Designing a helical minibinder against a fish CS domain protein

The target is a CS domain-containing protein from Percomorphaceae, a large group of fishes. The sequence used here may represent just one domain of the protein.

Target sequence: MNKPKIVRPEVSQPAHALWFDRKKYVTINFAVQKPTDVQVDIQPDKMILCCKNDTDDVFYNELHFYDKVQIYDSRERVHERTINVLLRKIKPDVAWPRLQKDPAKPSWISVDFDNWRDWEHEENEGKAEYDQYVDMIQEMTSDNKGAIPDMGDLSDSD

The site has a hydrophobic portion that includes target residues V111, F113 and W116. Around it are the charged K105 and D114, a loop running from D93 through A95, W96 and P97 to R98, and a mostly polar stretch containing D118, E120 and H121. The binder is a 64-residue miniprotein that meets this site with two helices.

Starting design: NEEERRRYRAEYYAALLEELLEELEDMLQEALEEGGSVDYEEIMFYLNMAQRMLERLLEAAAEQ

Predicted starting complex, target first:
């Protein structure tokens, strides 16, 4: 069933959003107490949230993403104190430096540093260590012309 | 290219570090308003993260 088009309310406020990035997904938690009348529309380049909390405050957020997402593997879940949105990144190997496309950050977006990880750096370190291990094994089994390489500096090789 | 990747990473860490420091400032201001009750472990968590981001920013910005 197609979702109805979300109409911007005459009076509303943005819900605060905490987000963090991973390799394949971006996670957003909108802070809304006991959300009701929840409408979420996820498009490749943006999402719209409209809902009410337990005191009938109306929330409306329009978020244009830093990069595009795949809508068929993106979804929302409504919880007692949050609306969780999971966005499947089109480019899963690119860490988002911000949630929104505009470099000027809206006041309602904050990074969830409790859950943030430098996953890109951690993967590069793992690749570097693995590559060094493979190179060492290859040198030990290689028919090098009697030369034994000096292993003075372990660096990432691309 | 490699220079473009280093610039991207430097900009990435710079953007995140700026936001982290703003969050840390907000946490400290909130503690001061509440009579100086400070969650030391949380503050140290953010400071250690900022130090790591700064180190990675400087590594990415190193000249070729």
């Amino acid at each position: 069933m197609n979702k109805p088009k979300i109409v911007r309310p005459e009076v509303s406020q943005p819900a605060h959003a905490l987000w963090f990035d991973r390799k394949k997904y971006v996670t957003i938690n909108f802070a809304v107490q006991k959300p009701t009348d929840v409408q979420v529309d996820i498009q490749p380049d943006k999402m719209i949230l409209c809902c009410k909390n337990d005191t009938d405050d109306v929330f409306y957020n329009e978020l244009h993403f830093y990069d595009k997402v795949q809508i068929y593997d993106s979804r929302e879940r409504v919880h007692e104190r949050t609306i969780n949105v999971l966005l499947r990144k089109i480019k899963p190997d690119v860490a988002w430096p911000r949630l929104q496309k505009d470099p000027a950050k809206p006041s309602w977006i904050s990074v969830d540093f409790d859950n943030w990880r430098d996953w890109e750096h951690e993967e590069n370190e793992g690749k570097a260590e693995y590559d060094q291990y493979v190179d060492m094994i290859q040198e030990m089994t290689s028919d090098n012309k009697g030369a034994i390489p000096d292993m003075g500096d372990l660096s990432d090789s691309d | 290219n490699e220079e473009e990747r280093r610039r991207y990473r430097a900009e990435y860490y710079a953007a995140l570090l700026e936001e982290l420091l703003e969050e840390l400032e907000d946490m400290l201001q909130e503690a001061l308003e509440e009579g100086g009750s400070v969650d030391y472990e949380e503050i140290m968590f953010y400071l250690n993260m900022a130090q790591r981001m700064l180190e990675r920013l400087l590594e990415a910005a190193a000249e070729q």

Every structure and binding outcome described here comes from computational prediction, and none has been measured. Each mutant is made from, and compared with, the best design so far, which we call the template. The starting design is the first template.

The first mutant is M53W, in the binder's second helix. What it does to predicted binding is weaken it severely. The original methionine lies against target F113 and W116, whereas the tryptophan mutant cannot be placed on the target with confidence. Methionine is slender and flexible, and a rigid double ring probably cannot fit beside those aromatic side chains. We keep M53.

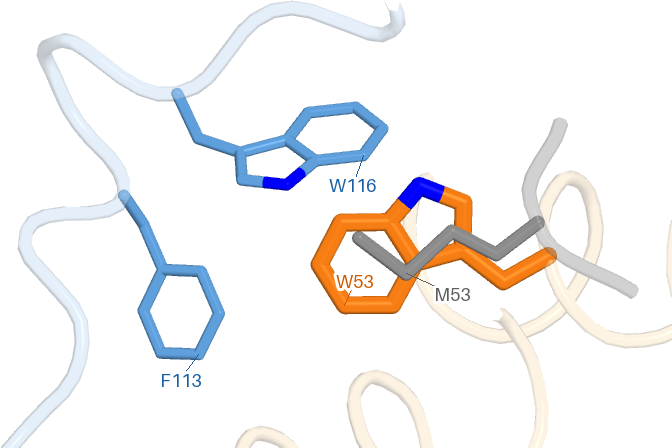
M53W beside target F113 and W116, with the old side chain in gray, the new one in orange and the target's residues in blue. In every panel, a dashed line is a polar contact in that particular model; the text goes by what most predictions agree on, which may be fewer bonds.

Introduced together into the template, L20A, E30A and Q51R produce a loss in predicted binding. Binder position 20, in the first helix, touches target F113 as either leucine or alanine, while positions 30 and 51 have no lasting contact before or after. Binder F45 gains contact with F113, but M53 loses it, E19 loses its hydrogen bond to the backbone of target V111, and R56 no longer rests against target D118. We cannot assign the loss to any one mutation, and none is kept.

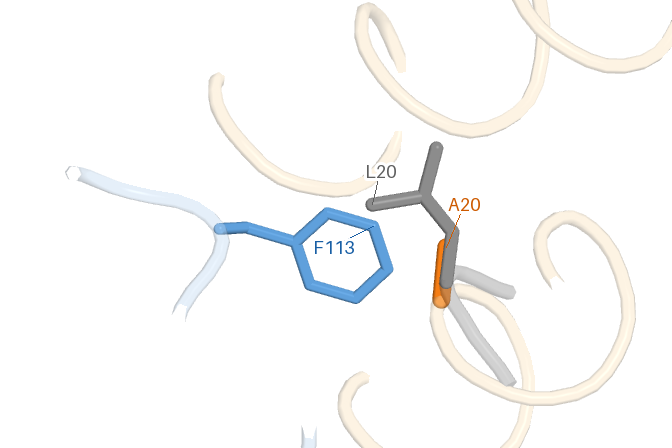
L20A, shown with target F113.

R56H, in the second helix, is expected to weaken the complex. The arginine lies against target D118 and H121 and forms a salt bridge with D118. Histidine still touches H121 and hydrogen bonds to D118, and binder Y13 picks up contacts with H121, but the salt bridge is gone. A long, positively charged side chain seems to serve this aspartate better than a short, mostly neutral one. R56 stays.

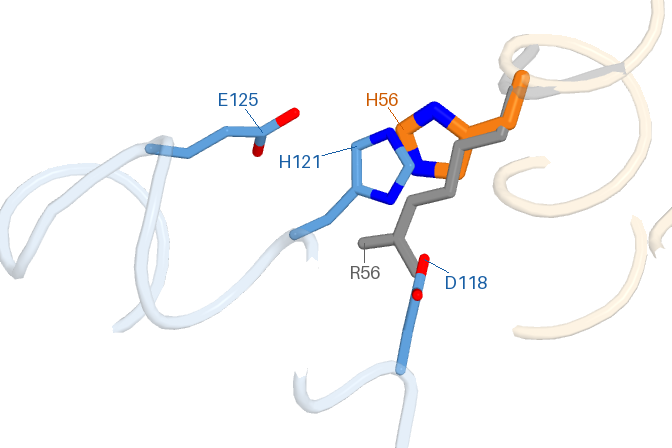
R56H with target D118, H121 and E125, the old binder overlaid on the new pose.

The next mutant combines Y12H, Y13N and E19F, all in the first helix. What they do to predicted binding is weaken it greatly, leaving no reliable pose. In the template, Y12 covers target A95, W96 and P97, and Y13 touches and hydrogen bonds to D118. E19 lies against target K105, V111 and F113. Shrinking both tyrosines could strip away useful surface, and phenylalanine could crowd its neighbors, but these effects cannot be separated. All three mutations are dropped.

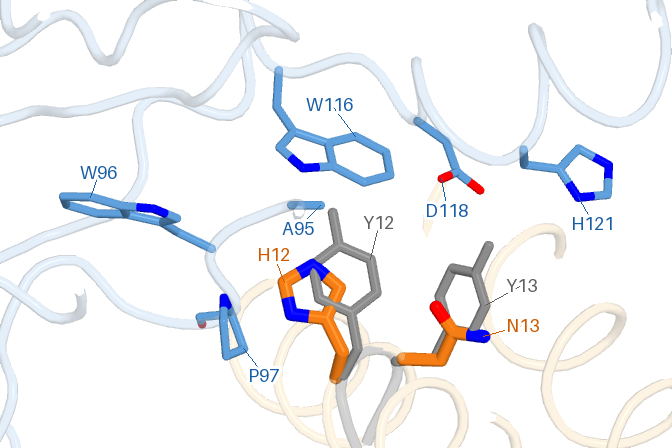
Y12H and Y13N overlaid on the template's pose, with target A95, W96, P97, W116, D118 and H121.

Placed in the template's second helix, Y46E produces a large loss in predicted binding. The tyrosine rests on target F113, and with glutamate the binder has no convincing placement. The mutation removes an aromatic partner for F113 and puts a negative charge near target D114, and either could be costly. Y46 is retained.

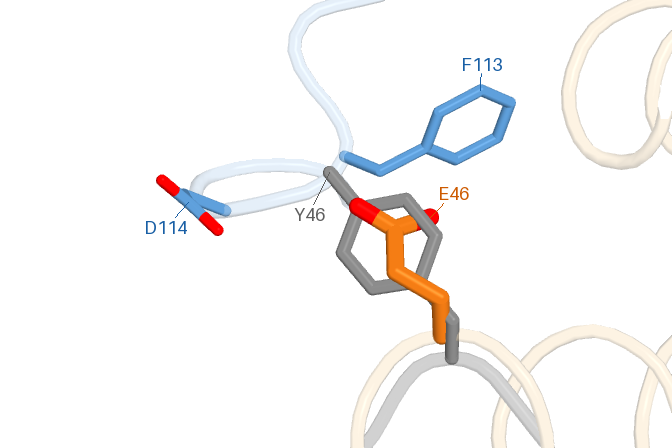
Y46E, shown with target F113 and D114.

E19K is expected to weaken the complex severely. The glutamate's contacts with target K105, V111 and F113, including its hydrogen bond to the V111 backbone, give way to an uncertain pose. Lysine is longer and would bring a positive charge close to K105, so crowding and repulsion are both plausible causes. The template is unchanged.

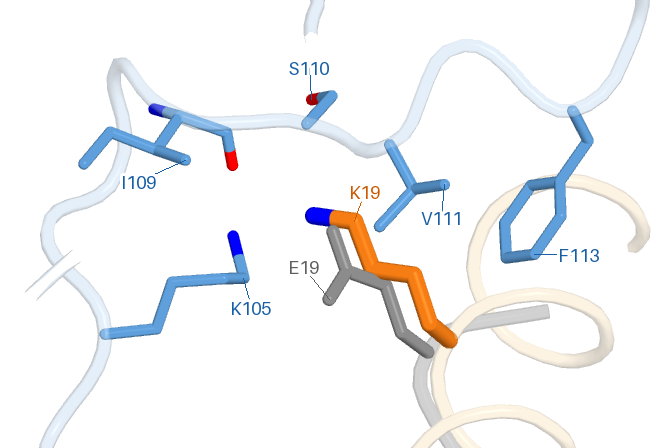
E19K overlaid on the template's pose, with target K105, V111 and F113 among the residues drawn.

What L20F does to predicted binding is weaken it sharply. Leucine here touches target F113, but the phenylalanine mutant finds no dependable position on the target. Aromatic rings often pair well, but only when there is room, and this position may have too little. The mutation is discarded.

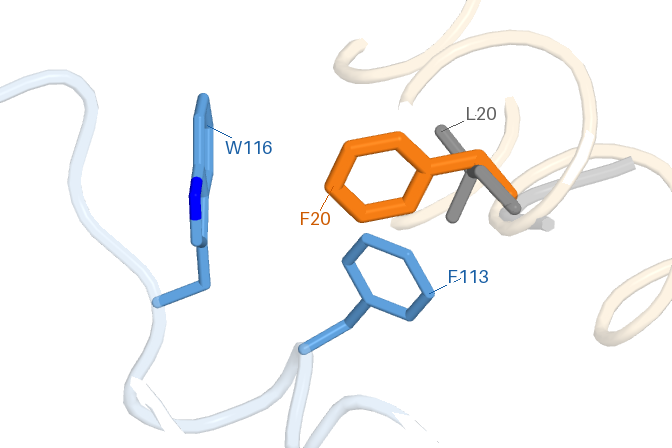
L20F overlaid on the template's pose, with target F113 and W116.

Introduced into the template, E19D produces essentially no net change in predicted binding. Aspartate keeps the negative charge and still touches target K105 and F113, but it gives up the contact and backbone hydrogen bond with V111. That hydrogen bond therefore appears dispensable. With no gain, the mutation is not carried forward.

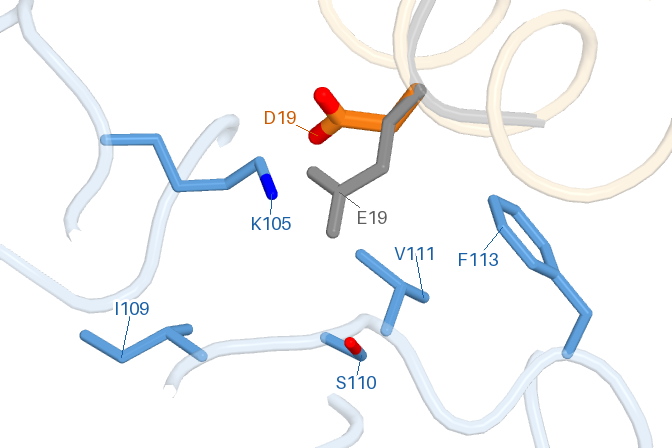
E19D, shown with target K105, I109, S110, V111 and F113.

L20Y is expected to weaken the complex greatly. As with phenylalanine, the leucine's contact with target F113 is replaced by a pose that cannot be trusted. Two aromatic residues giving the same result suggest that the trouble is the bulk of the ring, with or without a hydroxyl. We keep the template.

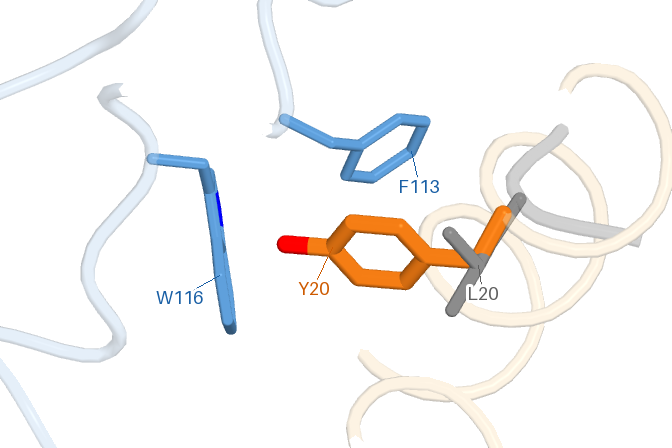
L20Y overlaid on the template's pose, with target F113 and W116.

What Y46F does to predicted binding is leave it about as it is. Phenylalanine lies against target F113 just as tyrosine does, and elsewhere binder R5 gains a salt bridge with target E120. Read alongside Y46E, this suggests that the ring is the useful part and the hydroxyl is optional. The template retains Y46.

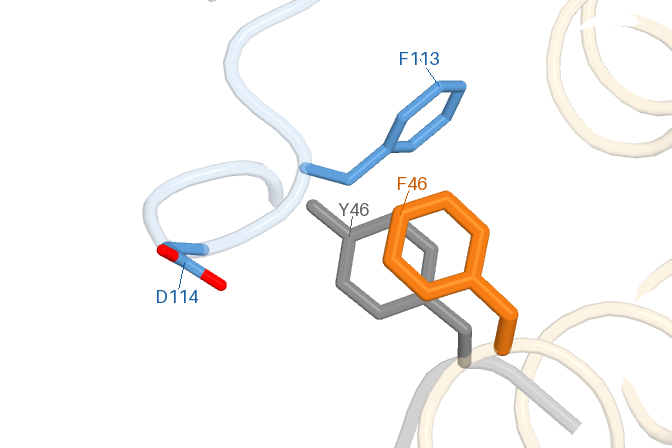
Y46F, shown with target F113 and D114.

In the template, E19L produces a large loss in predicted binding. The glutamate's contacts with target K105, V111 and F113 are not replaced by any well-defined interface. Leucine is uncharged, so repulsion cannot account for every loss at this position. Its branched bulk may fit poorly, with no acidic group to compensate near K105. It is not kept.

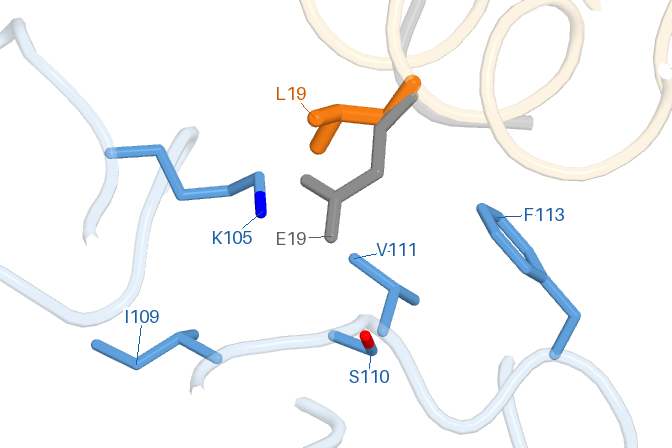
E19L, shown with target K105, I109, S110, V111 and F113.

R9A, in the first helix, is expected to weaken the complex. The arginine only grazes target E120, H121 and N124, and alanine makes no consistent contact. Further away, binder R56 loses both its packing and its salt bridge with target D118. R9 may help hold the binder against this acidic stretch, although its own faint contacts do not fully explain the result. R9 stays.

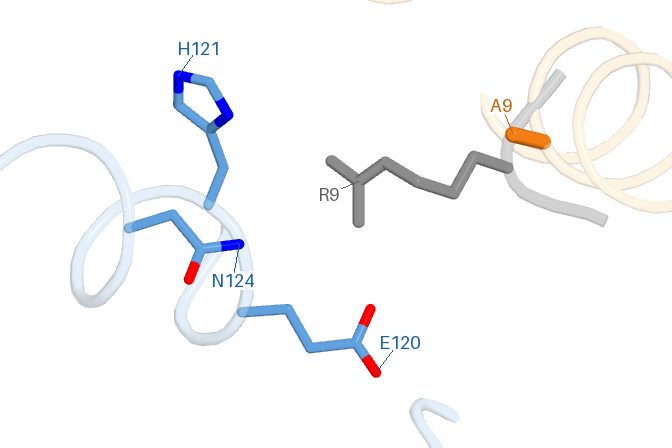
R9A, shown with target E120, H121 and N124.

Now take R9K, E19D and L20M together. What they do to predicted binding is weaken it. K9 forms a salt bridge with target E120, D19 touches K105, V111 and F113 without the backbone hydrogen bond, and M20 takes over the leucine's contact with F113. Because E19D alone makes little difference, suspicion falls on the other two mutations or on the combination. The contacts show no clear cause, and the set is dropped.

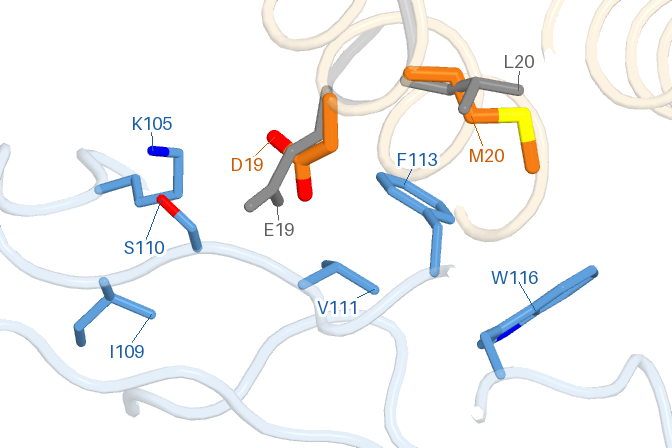
E19D and L20M, shown with target K105, V111, F113, W116 and neighboring residues.

Introduced into the template, E19A produces a gain in predicted binding. Alanine touches only target F113, giving up the contacts with K105 and V111, while binder L16 gains contact with target P97. The series at position 19 now suggests a tight space, where lysine and leucine fit poorly and acidic residues are tolerated, perhaps because K105 is nearby. Alanine, which is small and favors helices, may let the first helix settle more comfortably. This mutant becomes the template.

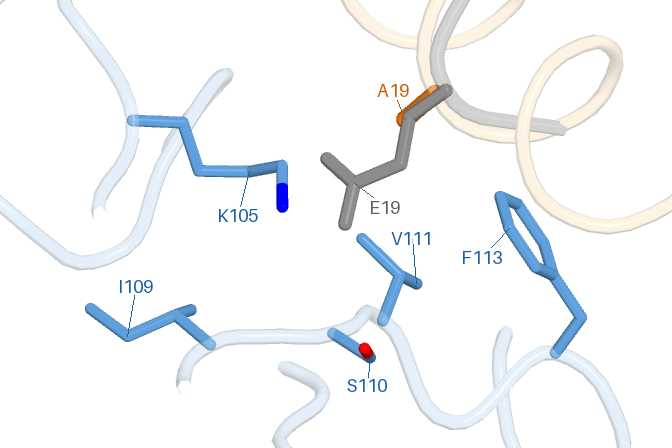
E19A, shown with target K105, I109, S110, V111 and F113.

The combination of Y8N, L20A and F45K is expected to strengthen the complex. In the first helix, N8 preserves the tyrosine's hydrogen bond to the backbone of target A95, and A20 still touches F113. In the second, F45 scarcely reaches target F113 and D114, whereas K45 forms a salt bridge with D114. Binder E11 gains contact with target P97 and a salt bridge with R98. Against this, binder Y12 and L16 lose contact with P97, L16 also leaves W116, and binder E42 sits near the like charge of D114.

The new salt bridges are an appealing explanation, but no mutation is isolated here. Notice that L20A has also appeared in a mutant with weaker predicted binding, so its own effect remains unknown. All three mutations enter the template.

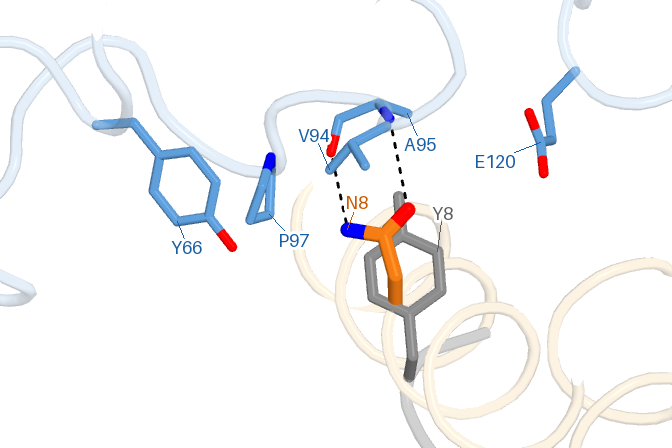
Y8N, shown with target Y66, V94, A95, P97 and E120.

What M49F, in the second helix, does to predicted binding is strengthen it. Both side chains lie against target F113 and W116, but phenylalanine offers them a broad, flat face that plausibly fits better. The first helix also adjusts: N8 now rests on target V94 and A95, and R9 hydrogen bonds to the backbone of D93. Meanwhile L16 and A19 lose contact with F113, and Y13 stops packing against D118. M49F is carried into the template.

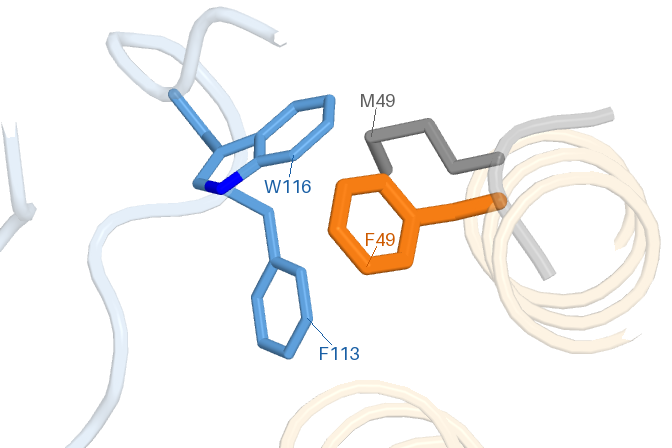
M49F, shown with target F113 and W116.

Introduced into this template, F49I produces a large loss in predicted binding. Isoleucine touches target F113 but no longer reaches W116. Binder A19 regains F113, while the contacts that N8 and R9 have just gained with the target loop disappear. Hydrophobicity alone is apparently not enough, since methionine and phenylalanine both span the two aromatic residues and the shorter, branched isoleucine does not. F49 stays.

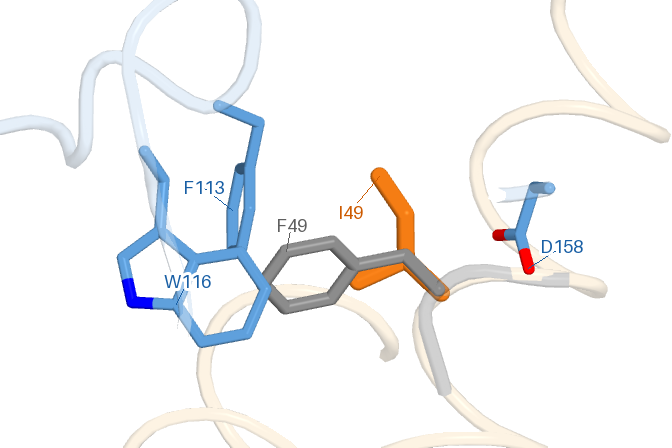
F49I, shown with target F113, W116 and D158.

R52L, also in the second helix, is expected to leave the complex about as stable as before. The arginine lies against target D118 and forms a salt bridge with it, whereas leucine touches W116 instead. A hydrophobic contact may be making up for the lost charge pair, with binder R56 still available to D118. The template keeps R52.

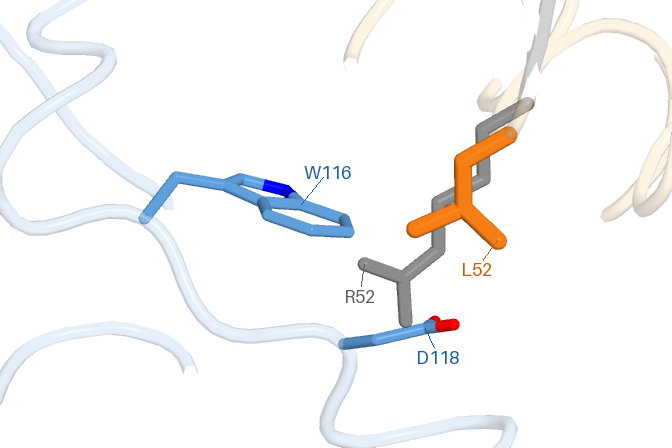
R52L, shown with target W116 and D118.

What S37E does to predicted binding is leave it essentially as it is. Position 37 lies in the loop between the binder's helices, and neither serine nor glutamate makes a lasting contact with the target. An added charge away from the interface has little to act on. The mutation is not adopted.

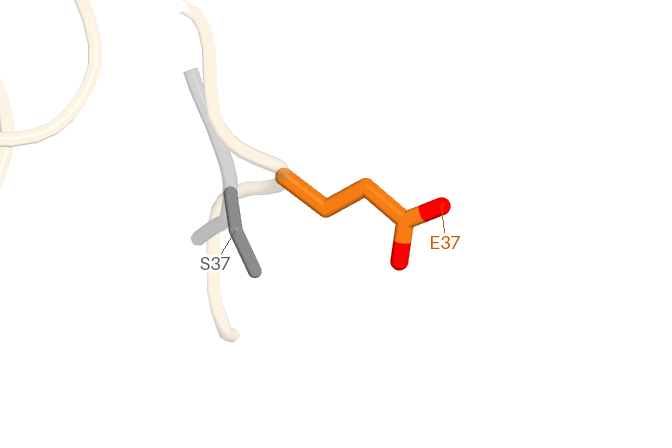
S37E, with no target residue near enough to be drawn.

The best design overall is the template that carries Y8N, E19A, L20A, F45K and M49F. Its predicted binding is far better than that of the starting design, and its interface is modelled with confidence.

Final design: NEEERRRNRAEYYAALLEAALEELEDMLQEALEEGGSVDYEEIMKYLNFAQRMLERLLEAAAEQ

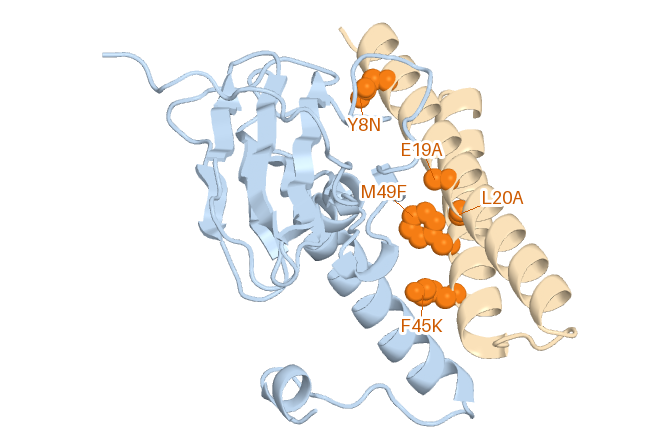
The whole final complex, with the target in pale blue, the binder in pale orange and the side chains that differ from the start as orange spheres.

The predictions favor a binder that covers target F113 and W116 with carefully sized hydrophobic side chains. Phenylalanine at binder position 49 spans both, tyrosine or phenylalanine at 46 meets F113, and methionine at 53 meets W116. On the first helix, L16 lies against target V111 and W116, alanine is the favored residue at 19, and alanine fits at 20 in the final combination.

Around this center, the predictions favor positive charges facing the target's acidic residues. Binder R56 pairs with target D118, R9 and R5 with E120, and K45 with D114, while R52 also pairs with D118 but can be exchanged for leucine. Binder N8, E11 and Y12 hold the target loop around A95, and Y13 hydrogen bonds to D118. Of these, only R9, R52 and R56 are tested individually, so the value of the others is less certain.

The predictions argue against lysine or leucine at binder position 19, aromatic rings at 20, glutamate at 46, isoleucine at 49 and tryptophan at 53. They also disfavor replacing the arginines with alanine at 9 or histidine at 56. Near F113, they reward matching each side chain to the space available, with a small residue at 19 and a full ring at 49.